# Mutating a nanobody against a cellobiose-specific PTS IIB component

The target is the cellobiose-specific IIB component of a PTS system from Entomoplasmatales.

Target sequence: MKKILLCCSAGFSTSVLVEKMYNWFDDNDIDVRLEAVPLAQVKSIVTEWDMVLIAPQMAYAINEIKALTDKPVAAIPAAIYQNGSGKEVAELAMSLYK

Starting nanobody (the binder), numbered sequentially along its chain: QVQLQESGGGLVQPGGSLRLSCAASGRTFSKFGMGWFRQAPGKGREFVASINWDGSDTDYTDSVKGRFTISRDNAKNTMYLQMNNLKPEDTATYYCARAKFSRVDPDEEQYDHWGQGTQVTVSS

Modelled complex:
């Protein structure tokens, strides 16, 4: 099971994106756990996760997050995030997973 | 486009019981936390209970502890609220909500999908 953490702003809803990502993973028979959390919670849980994707609004925090884990950390391009493209964000995640 | 639909509300005498249900659409029900909130006339909406994604953790407001039980059946895409020993103070419109995250949370702002509400009336 792949565990993917999404770092988002507290005032920004990501549940639609996460739902679309789950649907794409389900369509492709990929077993995943996704959690969307604000930056304040990342430090306390990041060691349990296989990668961190960062919403564009939180891209300023990428180096802070990379210091917390040896796992892949990447910012989601604004274009695919704003379009709410569950497929493209899920494909980004898979491209990072080794 | 998750849709949430409450059912099971009604009129009941003090000391009685009701079981509320929340049916969710879509394939992702088992991935998110869920909650029950209520709103009495002239008051703000208040937290009642929450449950995490797999049902292993629950949280309750103090006034319902020991009387209400939140549960979920992920195979049926349904969340429940068993309400026992009902009091006039429990009279409200009850709303189910889906959390942004998989964990329990009493904060209304952590929920971004809401049902239409079901009325519970406890008449003395």
């Amino acid at each position: 099971m792949k565990k993917i953490l999404l770092c988002c702003s507290a005032g920004f809803s990501t549940s639609v994106l996460v739902e679309k990502m789950y649907n794409w993973f389900d369509d492709n028979d990929i077993d995943v756990r996704l959690e969307a959390v604000p930056l304040a919670q990342v430090k306390s849980i990041v060691t349990e996760w296989d990668m961190v994707l960062i919403a564009p609004q939180m891209a300023y925090a990428i180096n802070e997050i990379k210091a917390l884990t040896d796992k892949p950390v990447a910012a989601i391009p604004a274009a695919i995030y704003q379009n709410g493209s569950g497929k493209e964000v899920a494909e980004l995640a898979m491209s990072l997973y080794k | 486009q998750v849709q949430l639909q409450e059912s099971g509300g009604g009129l009941v005498q003090p000391g009685g019981s009701l079981r509320l249900s929340c049916a969710a659409s879509g394939r992702t029900f088992s991935k998110f936390g869920m909650g029950w909130f209520r709103q009495a006339p002239g008051k703000g909406r208040e937290f009642v209970a929450s449950i995490n994604w797999d049902g292993s953790d629950t949280d309750y407001t103090d006034s319902v502890k020991g009387r209400f039980t939140i549960s979920r059946d992920n195979a049926k895409n349904t969340m429940y609220l068993q309400m026992n020993n009902l009091k006039p103070e429990d009279t409200a419109t009850y709303y189910c909500a889906r959390a942004k995250f998989s964990r329990v949370d009493p904060d209304e702002e952590q929920y971004d999908h809401w049902g239409q509400g079901t009325q519970v009336t406890v008449s003395s």

Every structure and binding effect described here is computed, and none has been measured.

## Mutant 1: F32I

With F32I, the binder is expected to bind far less tightly. In the starting design, which is our first baseline, F32 of CDR1 rests against V18 on a target helix. With isoleucine there, the binder cannot be placed with confidence. Both side chains are hydrophobic, so the site probably needs the shape or reach of a flat ring. We keep F32.

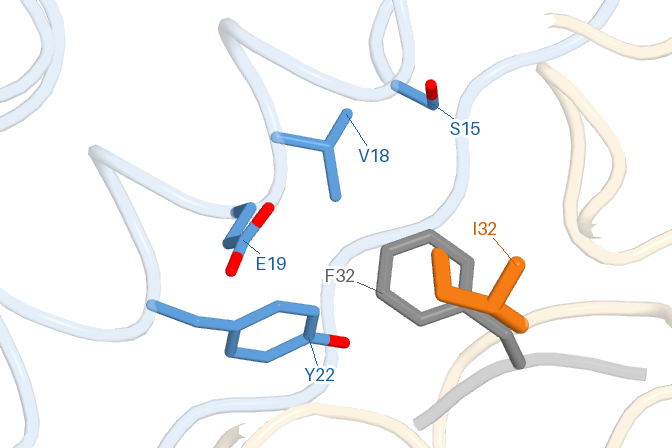
F32I beside target S15, V18, E19 and Y22, with the old side chain in gray, the new one in orange and target residues in blue. The close-ups each come from a single predicted structure, whose polar contacts are dashed; only those that persist from model to model count as bonds in the text.

## Mutant 2: D112N

The predicted consequence of D112N is that binding holds about steady. In CDR3, D112 hydrogen-bonds to target S13 and S15, whereas the uncharged asparagine finds no lasting partner. Elsewhere, binder K100 gains contact with target S15, and CDR1 trades some contacts for others. These gains and losses may roughly cancel. The baseline is unchanged.

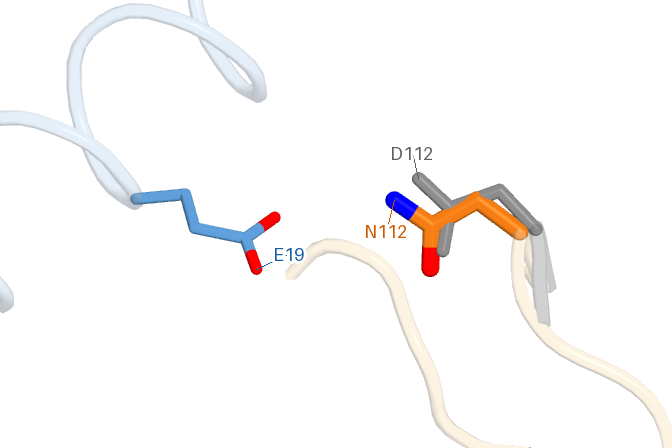
D112N near target E19, with the old binder laid onto the new pose.

## Mutant 3: T28Q

For binding to the target, T28Q is predicted to be beneficial. T28 in CDR1 touches and hydrogen-bonds to target E19. The longer glutamine lies against Y22 and hydrogen-bonds to N23 and D26, farther along the same helix. Its amide can both donate and accept hydrogen bonds, which likely suits this polar patch.

The pose shifts too. Binder R27 gives up target N23 and its salt bridge to D26, though it now leans on D26. Binder K31 gains a salt bridge to target D31 and a hydrogen bond to the V32 backbone. T28Q enters the baseline.

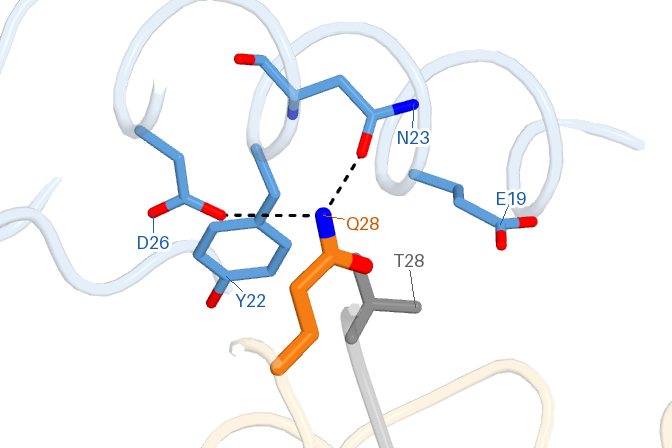
T28Q with target E19, Y22, N23 and D26.

## Mutant 4: F32S

Following F32S, this binder is predicted to bind much more weakly. In the shifted pose, binder F32 sits against the ring of target Y22. Serine is too small to cover that surface, and the modelled complex becomes uncertain. As with isoleucine, losing the aromatic ring is the likely cause. F32 stays.

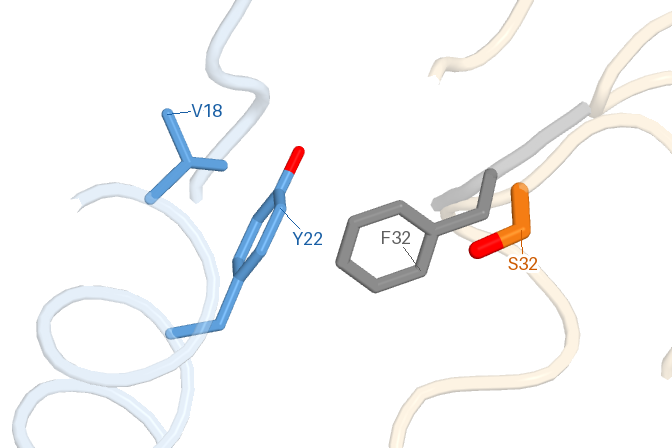
F32S beside target V18 and Y22.

## Mutant 5: D112N

On the baseline carrying T28Q, the computed verdict on D112N is that it stabilizes binding. Binder D112 now lies close to target E19, putting two negative charges together. Asparagine keeps roughly the same shape without the charge and only grazes E19, so the gain probably comes from relieving repulsion.

The same mutation made little difference earlier, when the aspartate had hydrogen bonds to lose. A mutation can be worth retesting after a pose moves. D112N is carried forward.

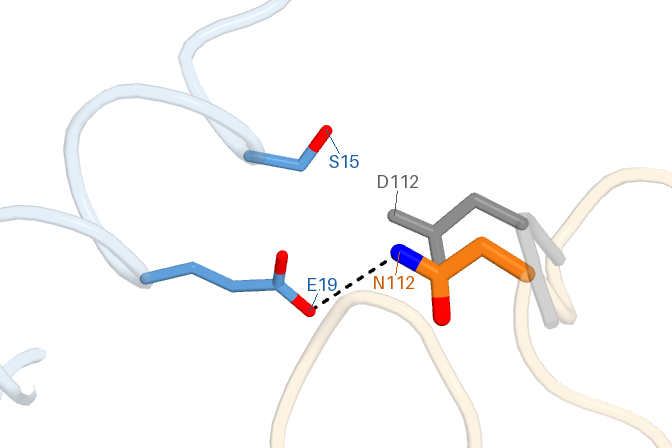
D112N near target S15 and E19.

## Mutant 6: N112L

N112L presumably makes the binder inferior to the baseline in predicted binding. Where asparagine brushes target E19, leucine brushes F12, S15 and E19 without settling against any of them. Removing the charge is apparently only part of what this position needs: a small polar group may suit these largely polar neighbors better than a hydrocarbon. We keep N112.

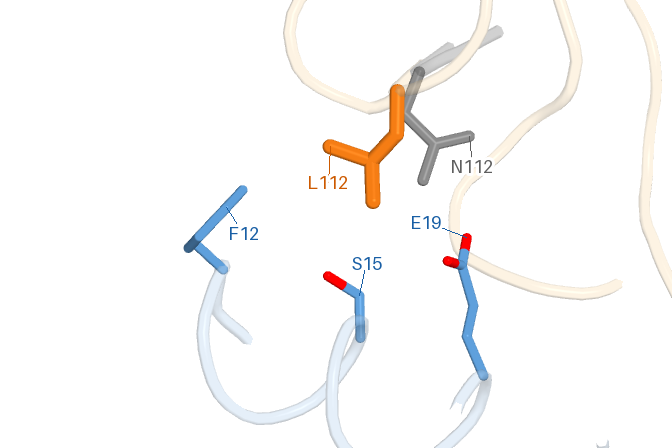
N112L with target F12, S15 and E19.

## Mutant 7: R103S

With R103S, the binder is expected to bind about as tightly as before. R103 in CDR3 forms a salt bridge with E35 on a target strand, and serine makes no persistent contact in its place. Exposed salt bridges often contribute little, because water already solvates both charges well, and that may be the case here. With no clear gain, the baseline retains R103.

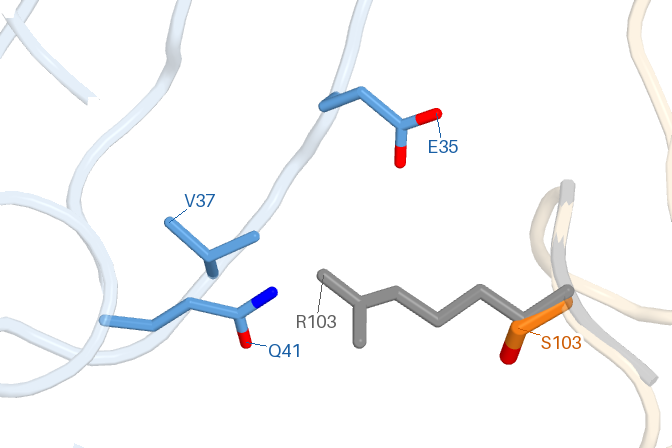
R103S near target E35, V37 and Q41.

## Mutant 8: S102L

The modelled consequence of S102L is that binding worsens sharply. Binder S102, also in CDR3, hydrogen-bonds to target E35. With leucine, no reliable binding arrangement emerges. Leucine cannot supply that side-chain hydrogen bond, and its bulk may crowd the target strand, though this mutant cannot separate the two effects. Neighbors that share a partner, as S102 and R103 do, can differ greatly in tolerance. S102 stays.

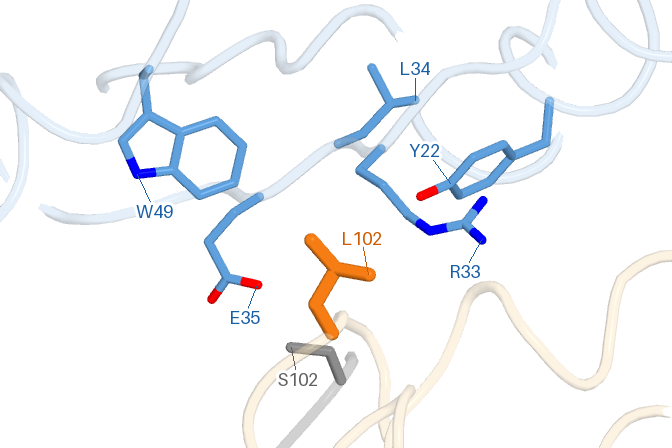
S102L among target Y22, R33, L34, E35 and W49.

## Mutant 9: R98S

For predicted binding, R98S is highly detrimental. R98, at the base of CDR3, forms a salt bridge with target E19, while the short serine has no consistent contact with the target. CDR1 also rearranges: binder R27 moves from target D26 and D29 to N23 and D27, and binder F32 comes against E19.

Unlike the bridge from R103, this one seems to anchor the interface, perhaps because E19 needs a countercharge when the binder covers it. R98 is kept.

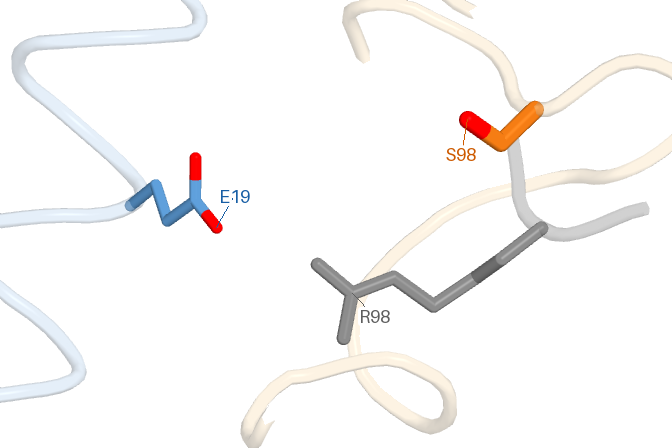
R98S opposite target E19.

## Mutant 10: F32R

Following F32R, the binder is computed to bind far more weakly. F32 in the baseline nestles against both V18 and Y22 of the target, and the arginine mutant yields no trustworthy pose. Arginine is large, and target E19 is nearby, but size and a complementary charge do not appear to replace an aromatic ring on this hydrophobic patch. The baseline stands.

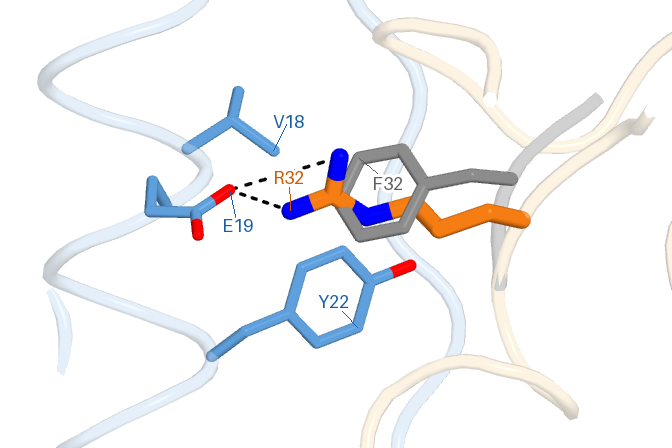
F32R with target V18, E19 and Y22.

## Mutant 11: F32Y

The prediction for F32Y is that it stabilizes binding. Tyrosine preserves the contact with target Y22, although the one with V18 drops away, as does the salt bridge from binder R103 to target E35. Retaining the ring plausibly explains why tyrosine is tolerated where isoleucine, serine and arginine are not. The contacts do not explain why it surpasses phenylalanine, since no new hydrogen bond appears. F32Y joins the baseline.

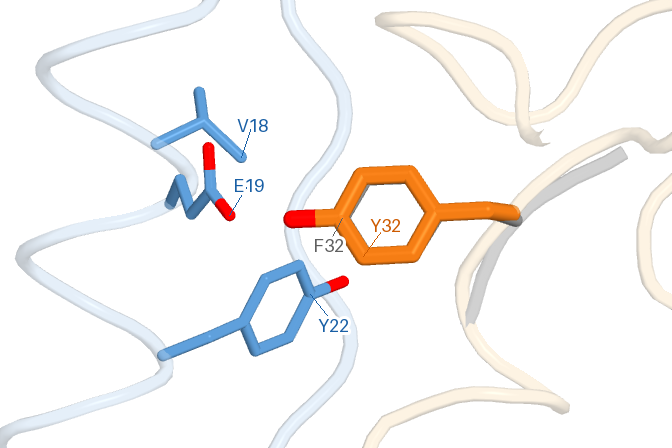
F32Y beside target V18, E19 and Y22.

## Mutant 12: Q28Y

In terms of predicted binding, Q28Y leaves the binder far inferior to the baseline. Binder Q28 touches target Y22 and hydrogen-bonds to N23 and D26. Tyrosine lies against all of them and hydrogen-bonds to N23 and to the backbone of Y22 and N23, but loses the bond to D26.

Elsewhere, binder R27 swaps its salt bridge from target D29 to D26 and loses its bond to the D26 backbone. Binder H113 loses its hydrogen bond to target E19, while binder F101 and S102 gain contacts on the target strand. The bulky ring may force a poorer overall fit, but the contacts alone do not account for so large a drop. We keep Q28.

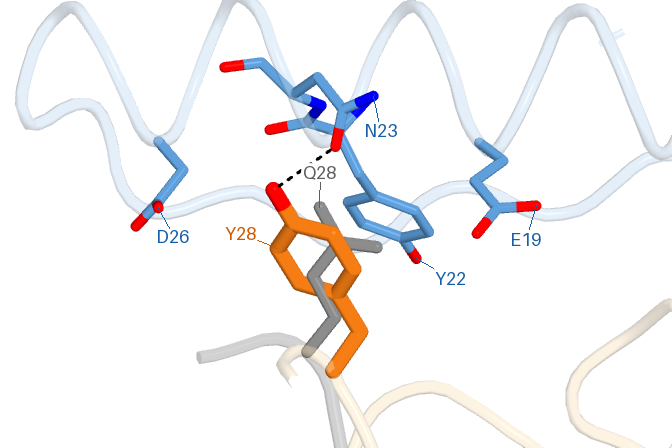
Q28Y with target E19, Y22, N23 and D26.

## Mutant 13: F101V

With F101V, the binder is expected to bind less tightly. F101 in CDR3 covers target T14 and S15 near the start of the helix. The smaller valine makes no sustained contact, probably because it cannot reach that surface. Binder S102 gains a hydrogen bond to target R33, which apparently does not compensate. F101 remains.

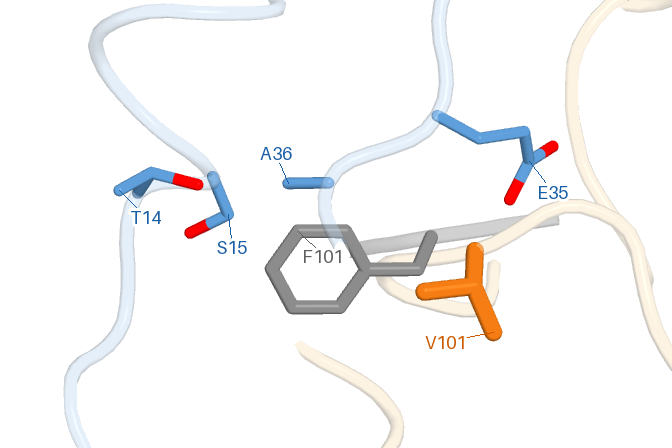
F101V near target T14, S15, E35 and A36.

## Mutant 14: K100R

The computed consequence of K100R is that binding improves. K100 in CDR3 rests against target S15. Arginine keeps that contact, adds a hydrogen bond to S15 and extends to F12, while binder F101 gains contact with target A36. The charge is unchanged, so the benefit likely comes from the flat guanidinium group, which can both donate hydrogen bonds and lie against an aromatic ring. K100R enters the baseline.

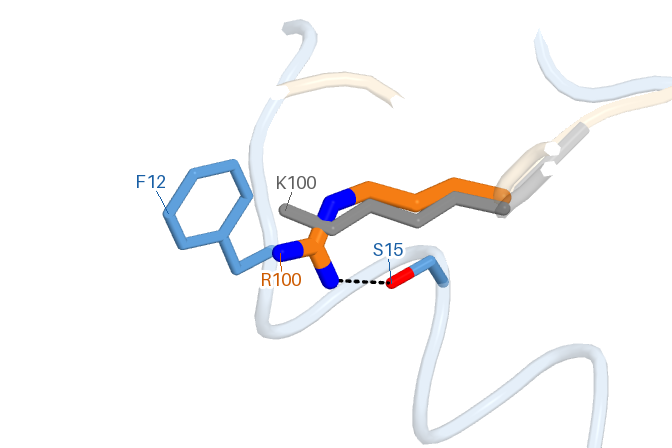
K100R beside target F12 and S15.

## Mutant 15: E109Y

For binding to the target, E109Y is modelled as detrimental. E109 in CDR3 only skims target F12. An aromatic neighbor might seem a good match for that phenylalanine, but tyrosine forms no dependable contact with the target. So little is lost at the interface that the reason is unclear, although an effect on the shape of CDR3 is possible. E109 stays.

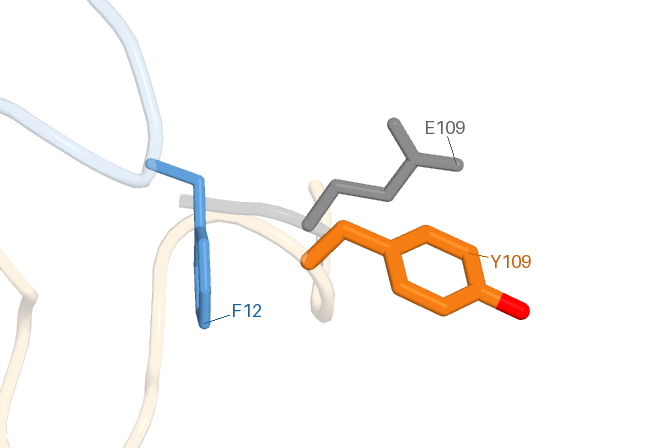
E109Y near target F12.

## Mutant 16: K31F

Following K31F, this binder is predicted to bind much more weakly. Binder K31 in CDR1 lies along target Y22, forms a salt bridge with D31 in a target loop and hydrogen-bonds to the backbone of target V32. With phenylalanine, the position of the binder becomes uncertain. Lysine seems to fit by combining a hydrocarbon stem with a charged tip, and phenylalanine can imitate only the stem. K31 is retained.

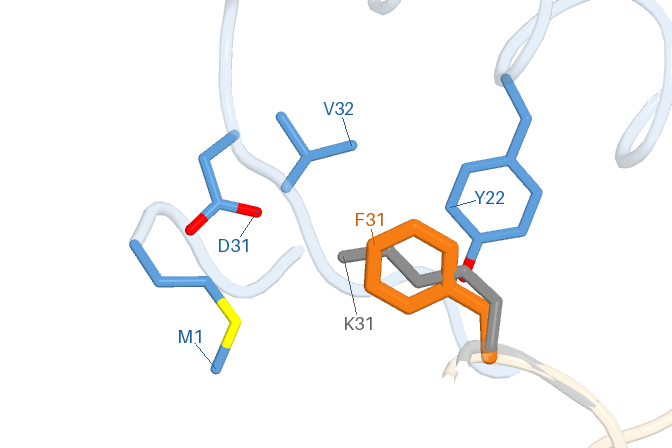
K31F with target M1, Y22, D31 and V32, the mutant laid onto the earlier design's pose.

## Mutant 17: R98D

The computed verdict on R98D is that it strongly destabilizes binding. It replaces the salt bridge between binder R98 and target E19 with a negative charge facing another, and no convincing complex results. Since neutral serine also fares badly, losing the arginine is probably damaging in itself, with repulsion a possible further cost. The baseline keeps R98.

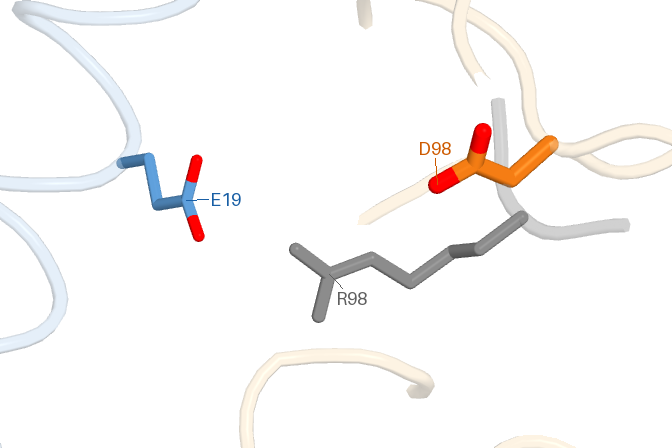
R98D opposite target E19.

## The resulting design

The best design carries T28Q, F32Y, K100R and D112N. It is predicted to bind far better than the starting nanobody, and its interface is modelled with confidence.

Final sequence: QVQLQESGGGLVQPGGSLRLSCAASGRQFSKYGMGWFRQAPGKGREFVASINWDGSDTDYTDSVKGRFTISRDNAKNTMYLQMNNLKPEDTATYYCARARFSRVDPDEEQYNHWGQGTQVTVSS

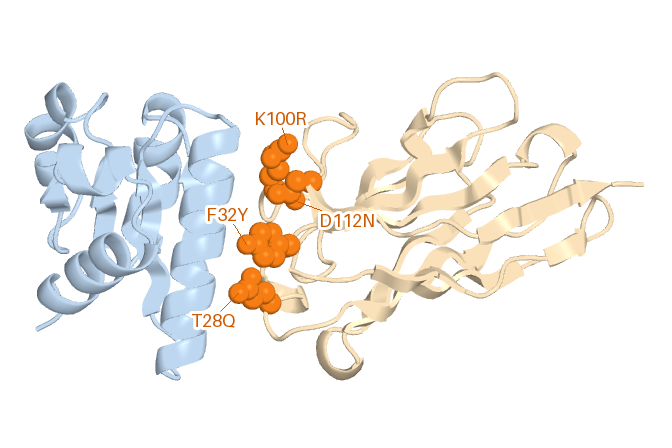
The whole final complex, with the target in pale blue, the binder in pale orange and the side chains that differ from the start as orange spheres.

## What this target wants from a binder

The predictions favor a binder that follows the target helix from F12 to D26 and also engages the neighboring strand. In CDR1, they favor an aromatic ring at position 32, preferably tyrosine, against target Y22. Glutamine at 28 suits target N23 and D26, and lysine at 31 spans target Y22, D31 and V32.

In CDR3, they favor arginine at 98 to pair with target E19, arginine at 100 for target F12 and S15, and phenylalanine at 101 over target T14, S15 and A36. Small polar side chains fit the remaining sensitive spots: serine at 102 for target E35, and uncharged asparagine at 112 near E19. The salt bridge from binder R103, present again in the final model, appears dispensable. Binder R27, W53 and H113 also touch the target, but their importance is untested.

The predictions argue against negative charge near target E19, a nonaromatic residue at binder position 32 and a smaller one such as valine at 101. They also disfavor the bulky or hydrophobic replacements tried at 28, 31, 102, 109 and 112. Mutations of modest chemical scope that fit the current pose fare best, and extra contacts alone do not ensure better predicted binding.